Nanobody variants against small, acid-soluble spore protein I

The nanobody described here covers a mostly helical surface of small, acid-soluble spore protein I from Paenibacillaceae, along with parts of the adjoining loops. This surface mixes hydrophobic side chains with polar and charged ones. All structures and outcomes below are computational predictions, untested by experiment.

Target sequence: MQNFNLRQAIIMRVQDKSSEELTDIIDSSINSDEKTLPGLGVLFEMIWQNSEKREQNRMVQCLHNHLHPQS

Starting nanobody: QVQLVESGGGMVQPGGSLRLSCAASGFTFSKSFMSWVRRAPGKGPEWVSTISGSGSSTDYADSVKGRFTISRDNAKNTLYLQMNSLKPEDTALYYCAKPKHILVIGLAYWGQGTQVTVSS

Backbone model:
């Protein structure tokens, strides 16, 4: 039993990964087992916390556009 | 198809040592983190140790820290567990295992296990 929360578990698993490896991890979790979703949430949280406001706004705008498509 | 085959178990006296091996095939071993899990008689699975694909990051359950060392040889597609200072409480069926995906906490692929028995 891990004495850590989910954040600690995911960080330990990915902390030694290159940018290319992190991209592969994210890509392979898309449309995959739903059990990947909590871990993907941890990755997104880290990206959010370490992104500037402009980047945060772009991510939210991308999400909003997908949820409210034109036409 | 993923195959994991453990070996190296046996009977030892308390204080003894064993080295377990896990032969892996059917996936890119060097990209996968790997775990050892054990099942003591009458108990559920207990996580023992995990190692990153490169081997640069390791973690251990508190009950085995300082006594067990996880390692891997990516050229031979083999995972290892060096077990020192063994105690009767380490008696268990030891499995190597991997998750379906690095972001999935649960372990999806398991070997048949190798028995470790520590008794005087």
């Amino acid at each position: 039993m891990q004495n850590f929360n989910l954040r600690q578990a995911i960080i330990m698993r990915v902390q030694d990964k290159s940018s290319e490896e992190l991209t592969d991890i994210i890509d392979s979790s898309i449309n995959s087992d739903e059990k990947t979703l909590p871990g993907l949430g941890v990755l997104f949280e880290m990206i959010w916390q370490n992104s500037e406001k402009r980047e945060q706004n772009r991510m939210v705008q991308c999400l909003h556009n997908h949820l409210h498509p034109q036409s | 198809q993923v195959q994991l085959v453990e070996s190296g178990g046996g009977m030892v006296q308390p204080g003894g040592s064993l080295r377990l091996s896990c032969a892996a095939s059917g996936f890119t071993f060097s990209k996968s983190f790997m775990s050892w899990v054990r099942r003591a008689p009458g108990k559920g699975p207990e996580w023992v140790s995990t190692i990153s694909g490169s081997g640069s990051s390791t973690d251990y359950a508190d009950s085995v820290k300082g006594r067990f060392t996880i390692s891997r040889d990516n050229a031979k597609n083999t995972l290892y567990l060096q077990m020192n200072s063994l105690k009767p409480e380490d008696t268990a069926l030891y499995y190597c295992a991997k998750p379906k995906h690095i972001l999935v906490i649960g372990l999806a692929y398991w070997g048949q296990g190798t028995q470790v028995t520590v008794s005087s």

Residues are numbered sequentially along each chain, without an antibody numbering scheme. Each trial mutates the working design, meaning the best variant so far, and is compared with it. Mutations carry forward only where stated.

What does V104→Y do in the binder's CDR3? Predicted affinity is essentially unchanged, so valine stays. Neither the starting design nor this variant is placed reliably on the target, which leaves no contacts to compare.

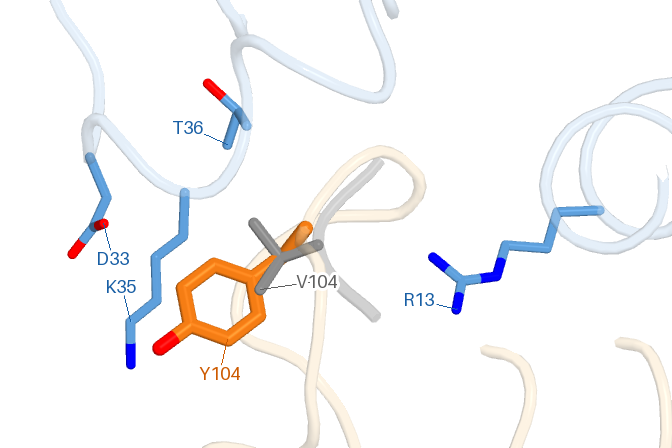
V104→Y, with the old side chain in gray, the new one in orange, and target R13, D33, K35 and T36 in blue. In every panel, a dashed line is a polar contact in that particular model; the text follows the consensus of the predictions, so the two can differ.

How does H101→E, also in CDR3, fare? It underperforms in silico. A flexible, negatively charged side chain replaces the histidine ring, but with the binding position uncertain, the loss cannot be traced to a contact.

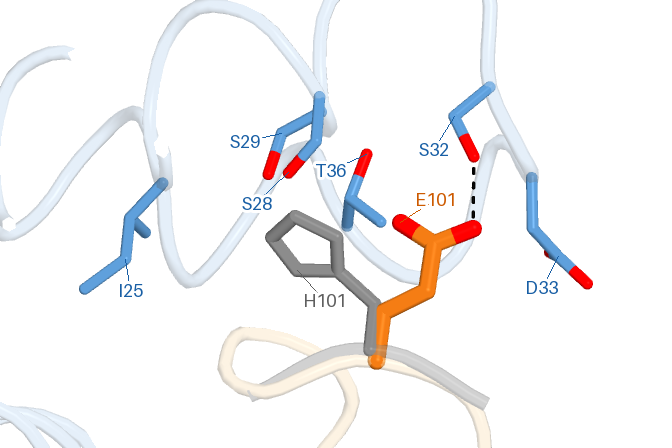
H101→E, shown with target I25, S28, D33 and T36.

What happens when G53→R and D59→N are made together in CDR2? Predicted affinity falls. The pair makes the loop more positive and removes a flexible glycine, but there is no dependable model of the complex, and neither mutation is tested alone.

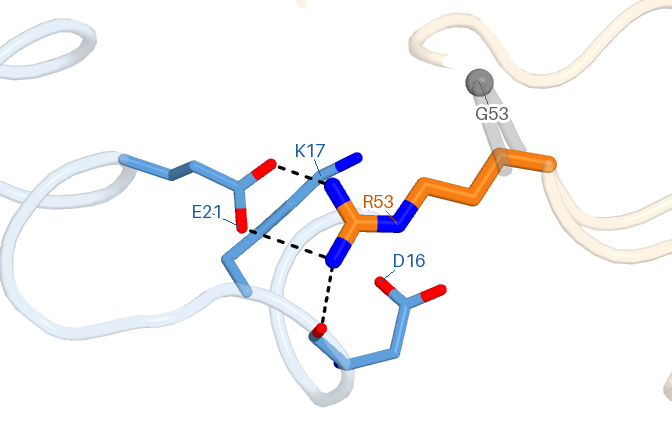
G53→R, shown with target D16, K17 and E21.

What is the effect of H101→F in CDR3? This variant is expected to be a weaker binder. Phenylalanine keeps a flat ring but lacks histidine's hydrogen-bonding nitrogens. A ring alone may not be enough, though the binding geometry is still unresolved.

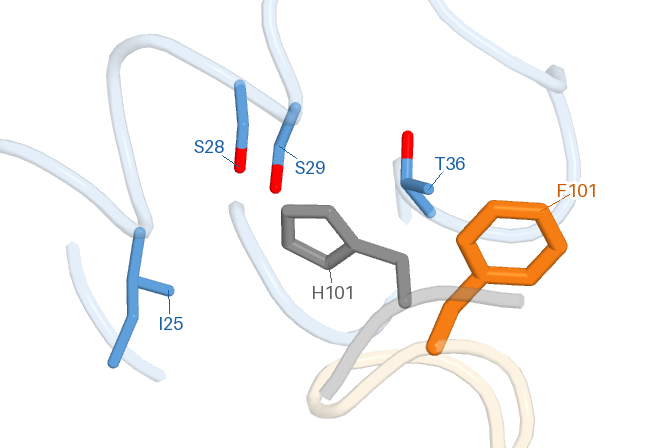
H101→F, shown with target I25, S28, S29 and T36.

And H101→S at the same position? Predicted affinity decreases. Serine is polar but much smaller than histidine, and again there are no trustworthy contacts to explain the result.

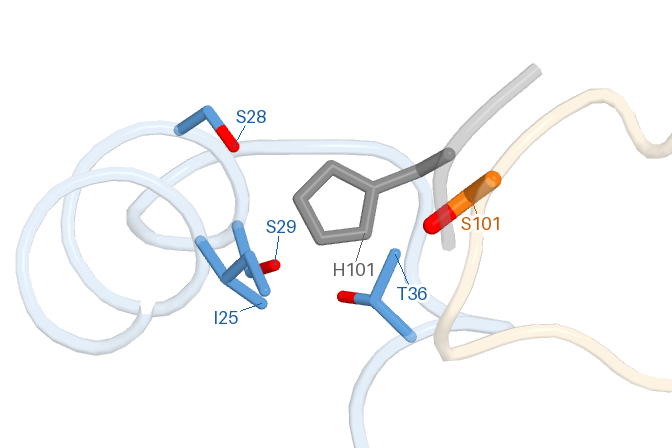
H101→S, shown with target I25, S28, S29 and T36.

What about I102→Q, one residue further along CDR3? The mutation is expected to reduce affinity. It trades a branched hydrocarbon for a polar amide, which may matter if this position is buried, but neither version settles on the target clearly enough to tell.

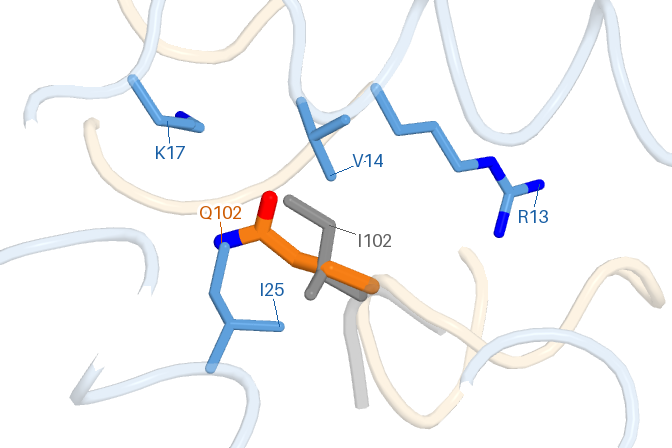
I102→Q, shown with target R13, V14, K17 and I25.

What follows from S52→N in CDR2? Predicted affinity rises sharply, and this becomes the working design. The nanobody now takes a well-defined position, with its N52 hydrogen bonding to the backbone of target M12. Asparagine reaches farther than serine, and its amide plausibly anchors CDR2 on the target's main chain.

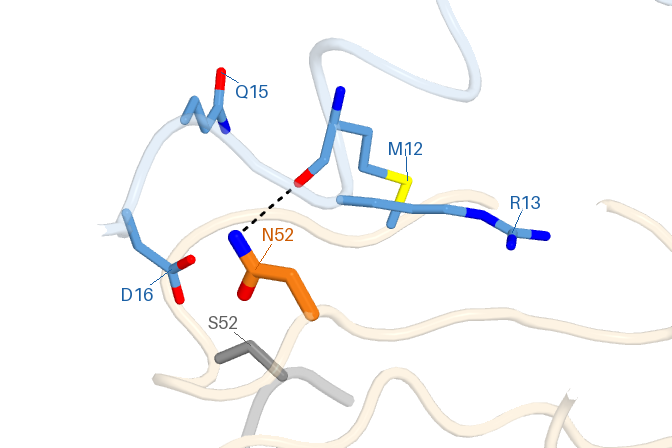
S52→N, shown with target M12, R13, Q15 and D16.

How does the design respond to P99→D in CDR3? Predicted affinity falls steeply. The proline only grazes target R13, yet with aspartate the complex is no longer modelled reliably. So light a contact does not explain so large a loss. Proline restricts the backbone, and its role may be to hold CDR3 in shape.

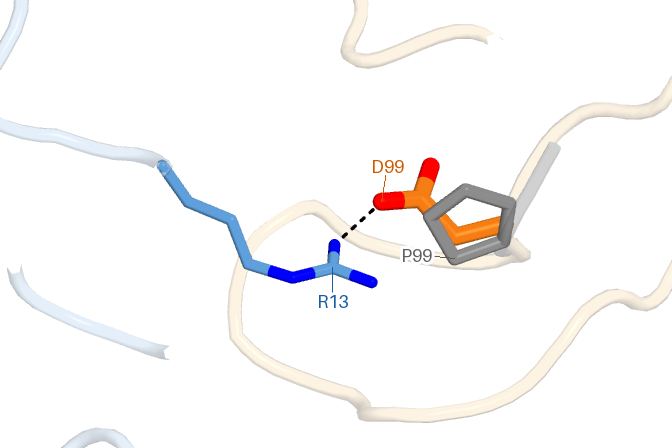
P99→D, shown with target R13.

What does I105→D do in the same loop? The variant underperforms in silico. Isoleucine rests against target F4 and L6 and makes a backbone hydrogen bond to target R13. Aspartate gives these up for a salt bridge with R13. Elsewhere, binder I102 picks up target V14, while binder F33 and S57 lose touch with target M12. The new charge pair apparently does not repay the lost packing.

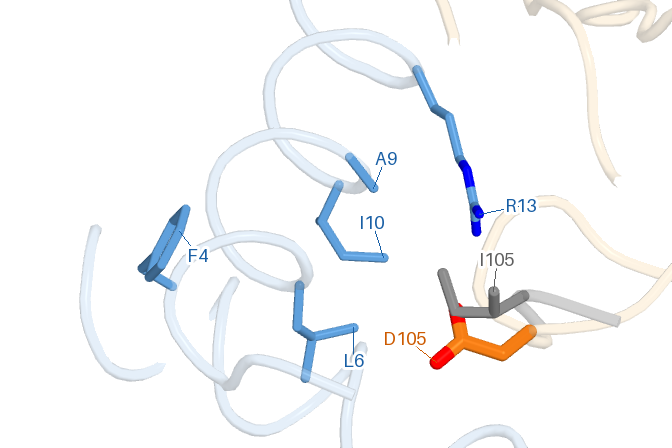
I105→D, shown with target F4, L6, A9, I10 and R13.

Where does L103→G in CDR3 leave the design? It is expected to be a much weaker binder. The leucine nestles among target I10, I25, T36, G39, L40 and L43, a largely hydrophobic pocket formed by helices. Glycine has no side chain to put there, and the nanobody loses its defined placement. This suggests that L103 is a main anchor, although added loop flexibility could also contribute.

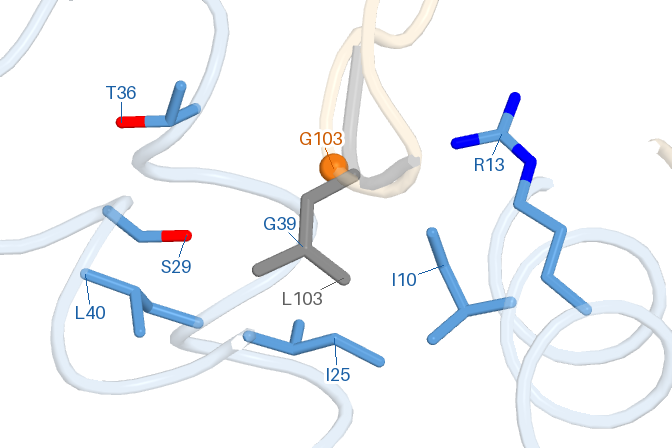
L103→G, shown with target I10, I25, T36, G39 and L40.

What comes of pairing I102→P with I105→M in CDR3? Predicted affinity decreases. At 102, proline keeps the backbone hydrogen bond to target R13 and the contact with target I25, but no longer lies against R13. At 105, methionine keeps isoleucine's contacts and adds packing with target A9, I10 and R13. Touching more residues is therefore no guarantee of a gain, and this trial cannot say which mutation is responsible.

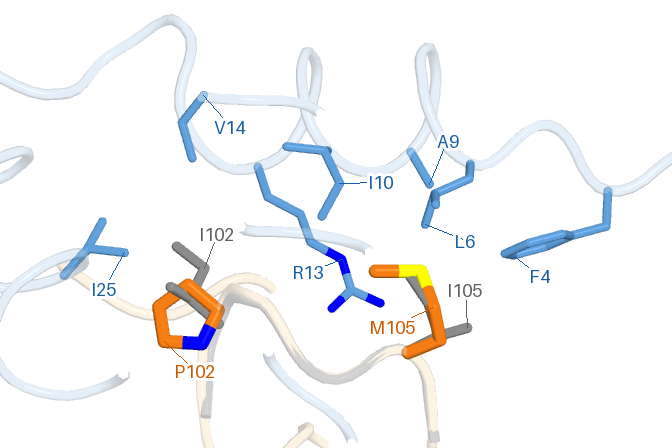
I102→P and I105→M, shown with target F4, L6, A9, I10, R13 and I25.

How does F33→Y in the binder's CDR1 fare? It underperforms by a wide margin in silico. Both rings lie against target M12 and R13, so the changes in contact are elsewhere. Binder N52 loses its hydrogen bond to the M12 backbone, and binder L103 and I105 part from target T36 and L6, respectively. In exchange, binder K31 forms a salt bridge with target E21, and binder P99 and I105 press on R13. The extra hydroxyl may have too little room, shifting the neighboring loops.

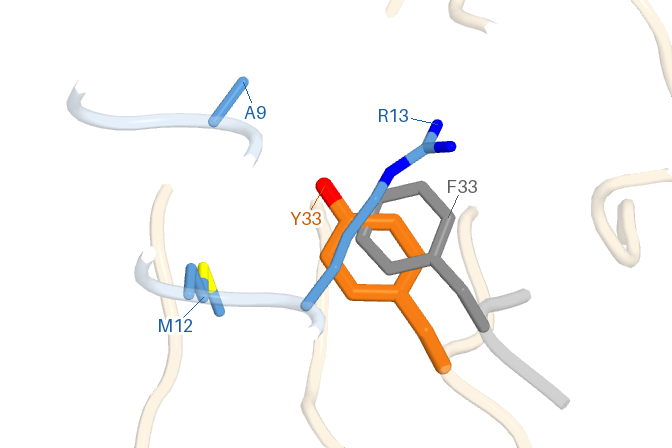
F33→Y, shown with target A9, M12 and R13.

What happens with S57→L in CDR2 and G106→E in CDR3 together? The pair is expected to enhance affinity, and both mutations carry forward. Serine 57 touches target M12 and hydrogen bonds to target Q15, whereas leucine lays its larger nonpolar surface against both. Glycine 106 has no lasting contact, whereas glutamate forms a salt bridge with target K35. Meanwhile, binder F33 leaves M12, and binder N52 trades its backbone bond with M12 for contact with target D16. The added packing, the charge pair or both could account for the gain.

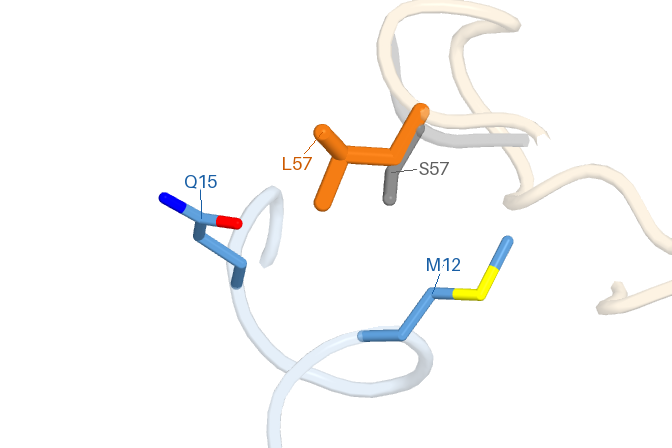
S57→L, shown with target M12 and Q15.

What is the effect of I102→Y in CDR3? Predicted affinity falls. Tyrosine keeps the backbone hydrogen bond to target R13 and the contact with target I25, but leans on target K17 instead of R13. A salt bridge also appears between binder K31 and target E21. Since proline gives up the same R13 packing, a compact aliphatic side chain may be the better fit between R13 and I25.

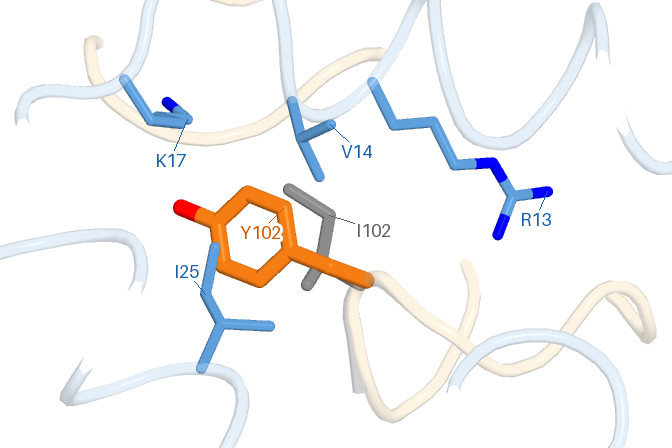
I102→Y, shown with target R13, V14, K17 and I25.

What does F33→V do in CDR1? The variant outperforms the working design in silico and takes its place. Valine sits against target R13 just as phenylalanine does. Binder N52 leaves target D16 and regains its hydrogen bond to the backbone of target M12. A smaller residue at 33 probably gives CDR2 room to settle while preserving the contact with R13.

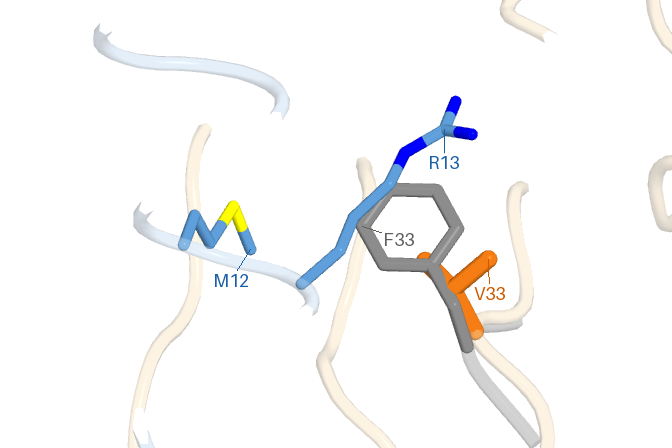
F33→V, shown with target M12 and R13.

How does H101→S in CDR3 behave in this background? Predicted affinity decreases, as it does in the starting design. Here histidine fits against target I25, S28 and T36, and hydrogen bonds to S28 and the backbone of I25. Serine only brushes target R13 and T36, and a backbone hydrogen bond gained between binder I105 and R13 does not compensate. Histidine seems to supply both a ring and well-placed polar atoms, which would also explain why glutamate and phenylalanine fall short.

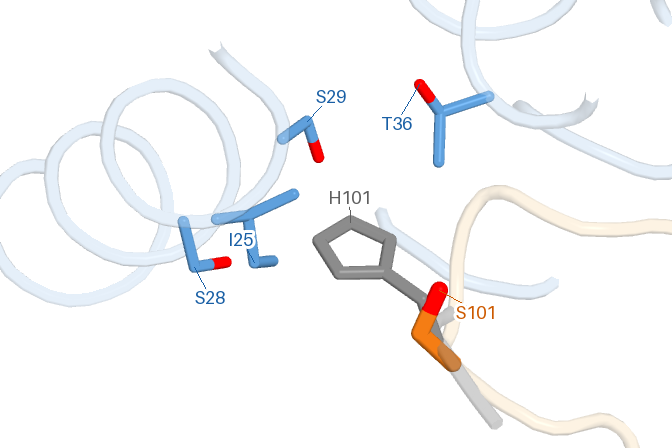
H101→S, shown with target I25, S28, S29 and T36.

And K31→T in CDR1? Predicted affinity holds about level, and lysine stays. Both residues make a backbone hydrogen bond to target K17. A main-chain contact needs no particular side chain, which probably explains the tolerance.

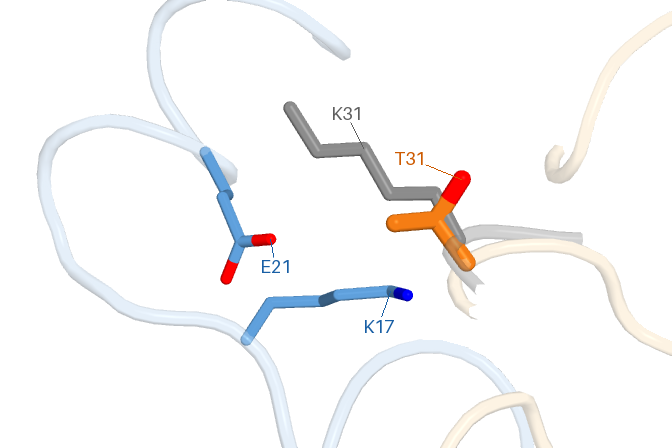
K31→T, shown with target K17 and E21.

What follows from combining V33→Y in CDR1 with E106→Y in CDR3? The result is expected to be a far weaker binder. At 33, tyrosine touches target M12 as well as R13, and binder N52 loses its bond to the M12 backbone. At 106, the packing and salt bridge with target K35 disappear, and tyrosine finds no stable partner. Either mutation could contribute, though the earlier F33→Y trial suggests that tyrosine at 33 is costly by itself.

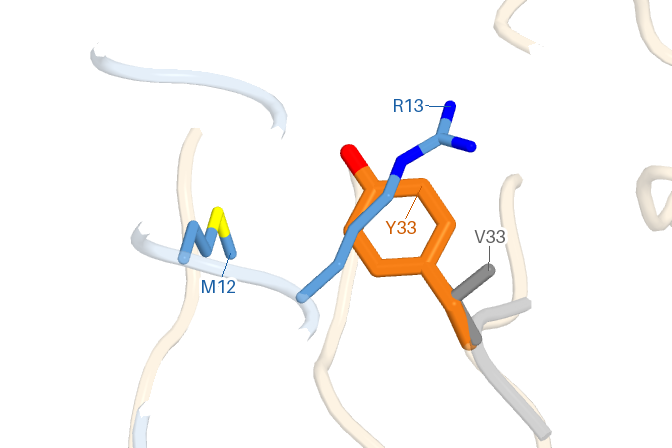
V33→Y, shown with target M12 and R13.

How does V33→W in CDR1 fare? Predicted affinity falls sharply. Tryptophan adds target M12 to valine's contact with R13, and binder K100 gains packing and a salt bridge with target D33. However, binder K31 loses its hydrogen bond to target K17, and binder T50 and N52 both lose their hold on M12. As with tyrosine, a bulky ring appears to push CDR1 and CDR2 out of their preferred positions.

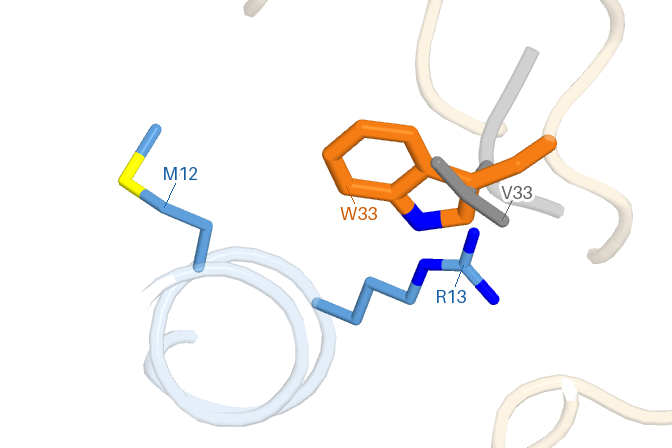
V33→W, shown with target M12 and R13.

The best design overall carries F33→V, S52→N, S57→L and G106→E. It is expected to be a much stronger binder than the starting nanobody, and its interface is predicted with confidence.

Final nanobody: QVQLVESGGGMVQPGGSLRLSCAASGFTFSKSVMSWVRRAPGKGPEWVSTINGSGSLTDYADSVKGRFTISRDNAKNTLYLQMNSLKPEDTALYYCAKPKHILVIELAYWGQGTQVTVSS

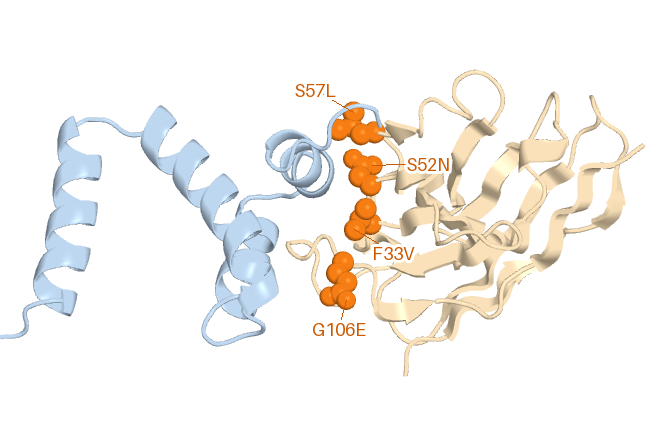
The whole final complex, with the target in pale blue, the binder in pale orange, and the side chains that differ from the start as orange spheres.

What does this target want from a binder? In CDR3, the predictions favor leucine at 103 to fill the pocket lined by target I10, I25, L40 and L43. Around it, they favor histidine at 101 for packing and hydrogen bonds at target I25 and S28, isoleucine at 102 between target R13 and I25, and a hydrophobic residue such as isoleucine at 105 against target F4 and L6. Proline at 99 may support the loop's shape.

In CDR1 and CDR2, the predictions favor asparagine at 52, within reach of the backbone of target M12, and a small hydrophobic side chain at 33 against target R13. Leucine at 57, on target M12 and Q15, is favored together with CDR3 glutamate at 106, opposite target K35, though their separate contributions are unknown. Binder position 31 accepts lysine or threonine.

The predictions argue most strongly against tyrosine or tryptophan at binder position 33, glycine at 103 and aspartate at 99. They also discourage trading the hydrophobic contacts at 105 for a salt bridge.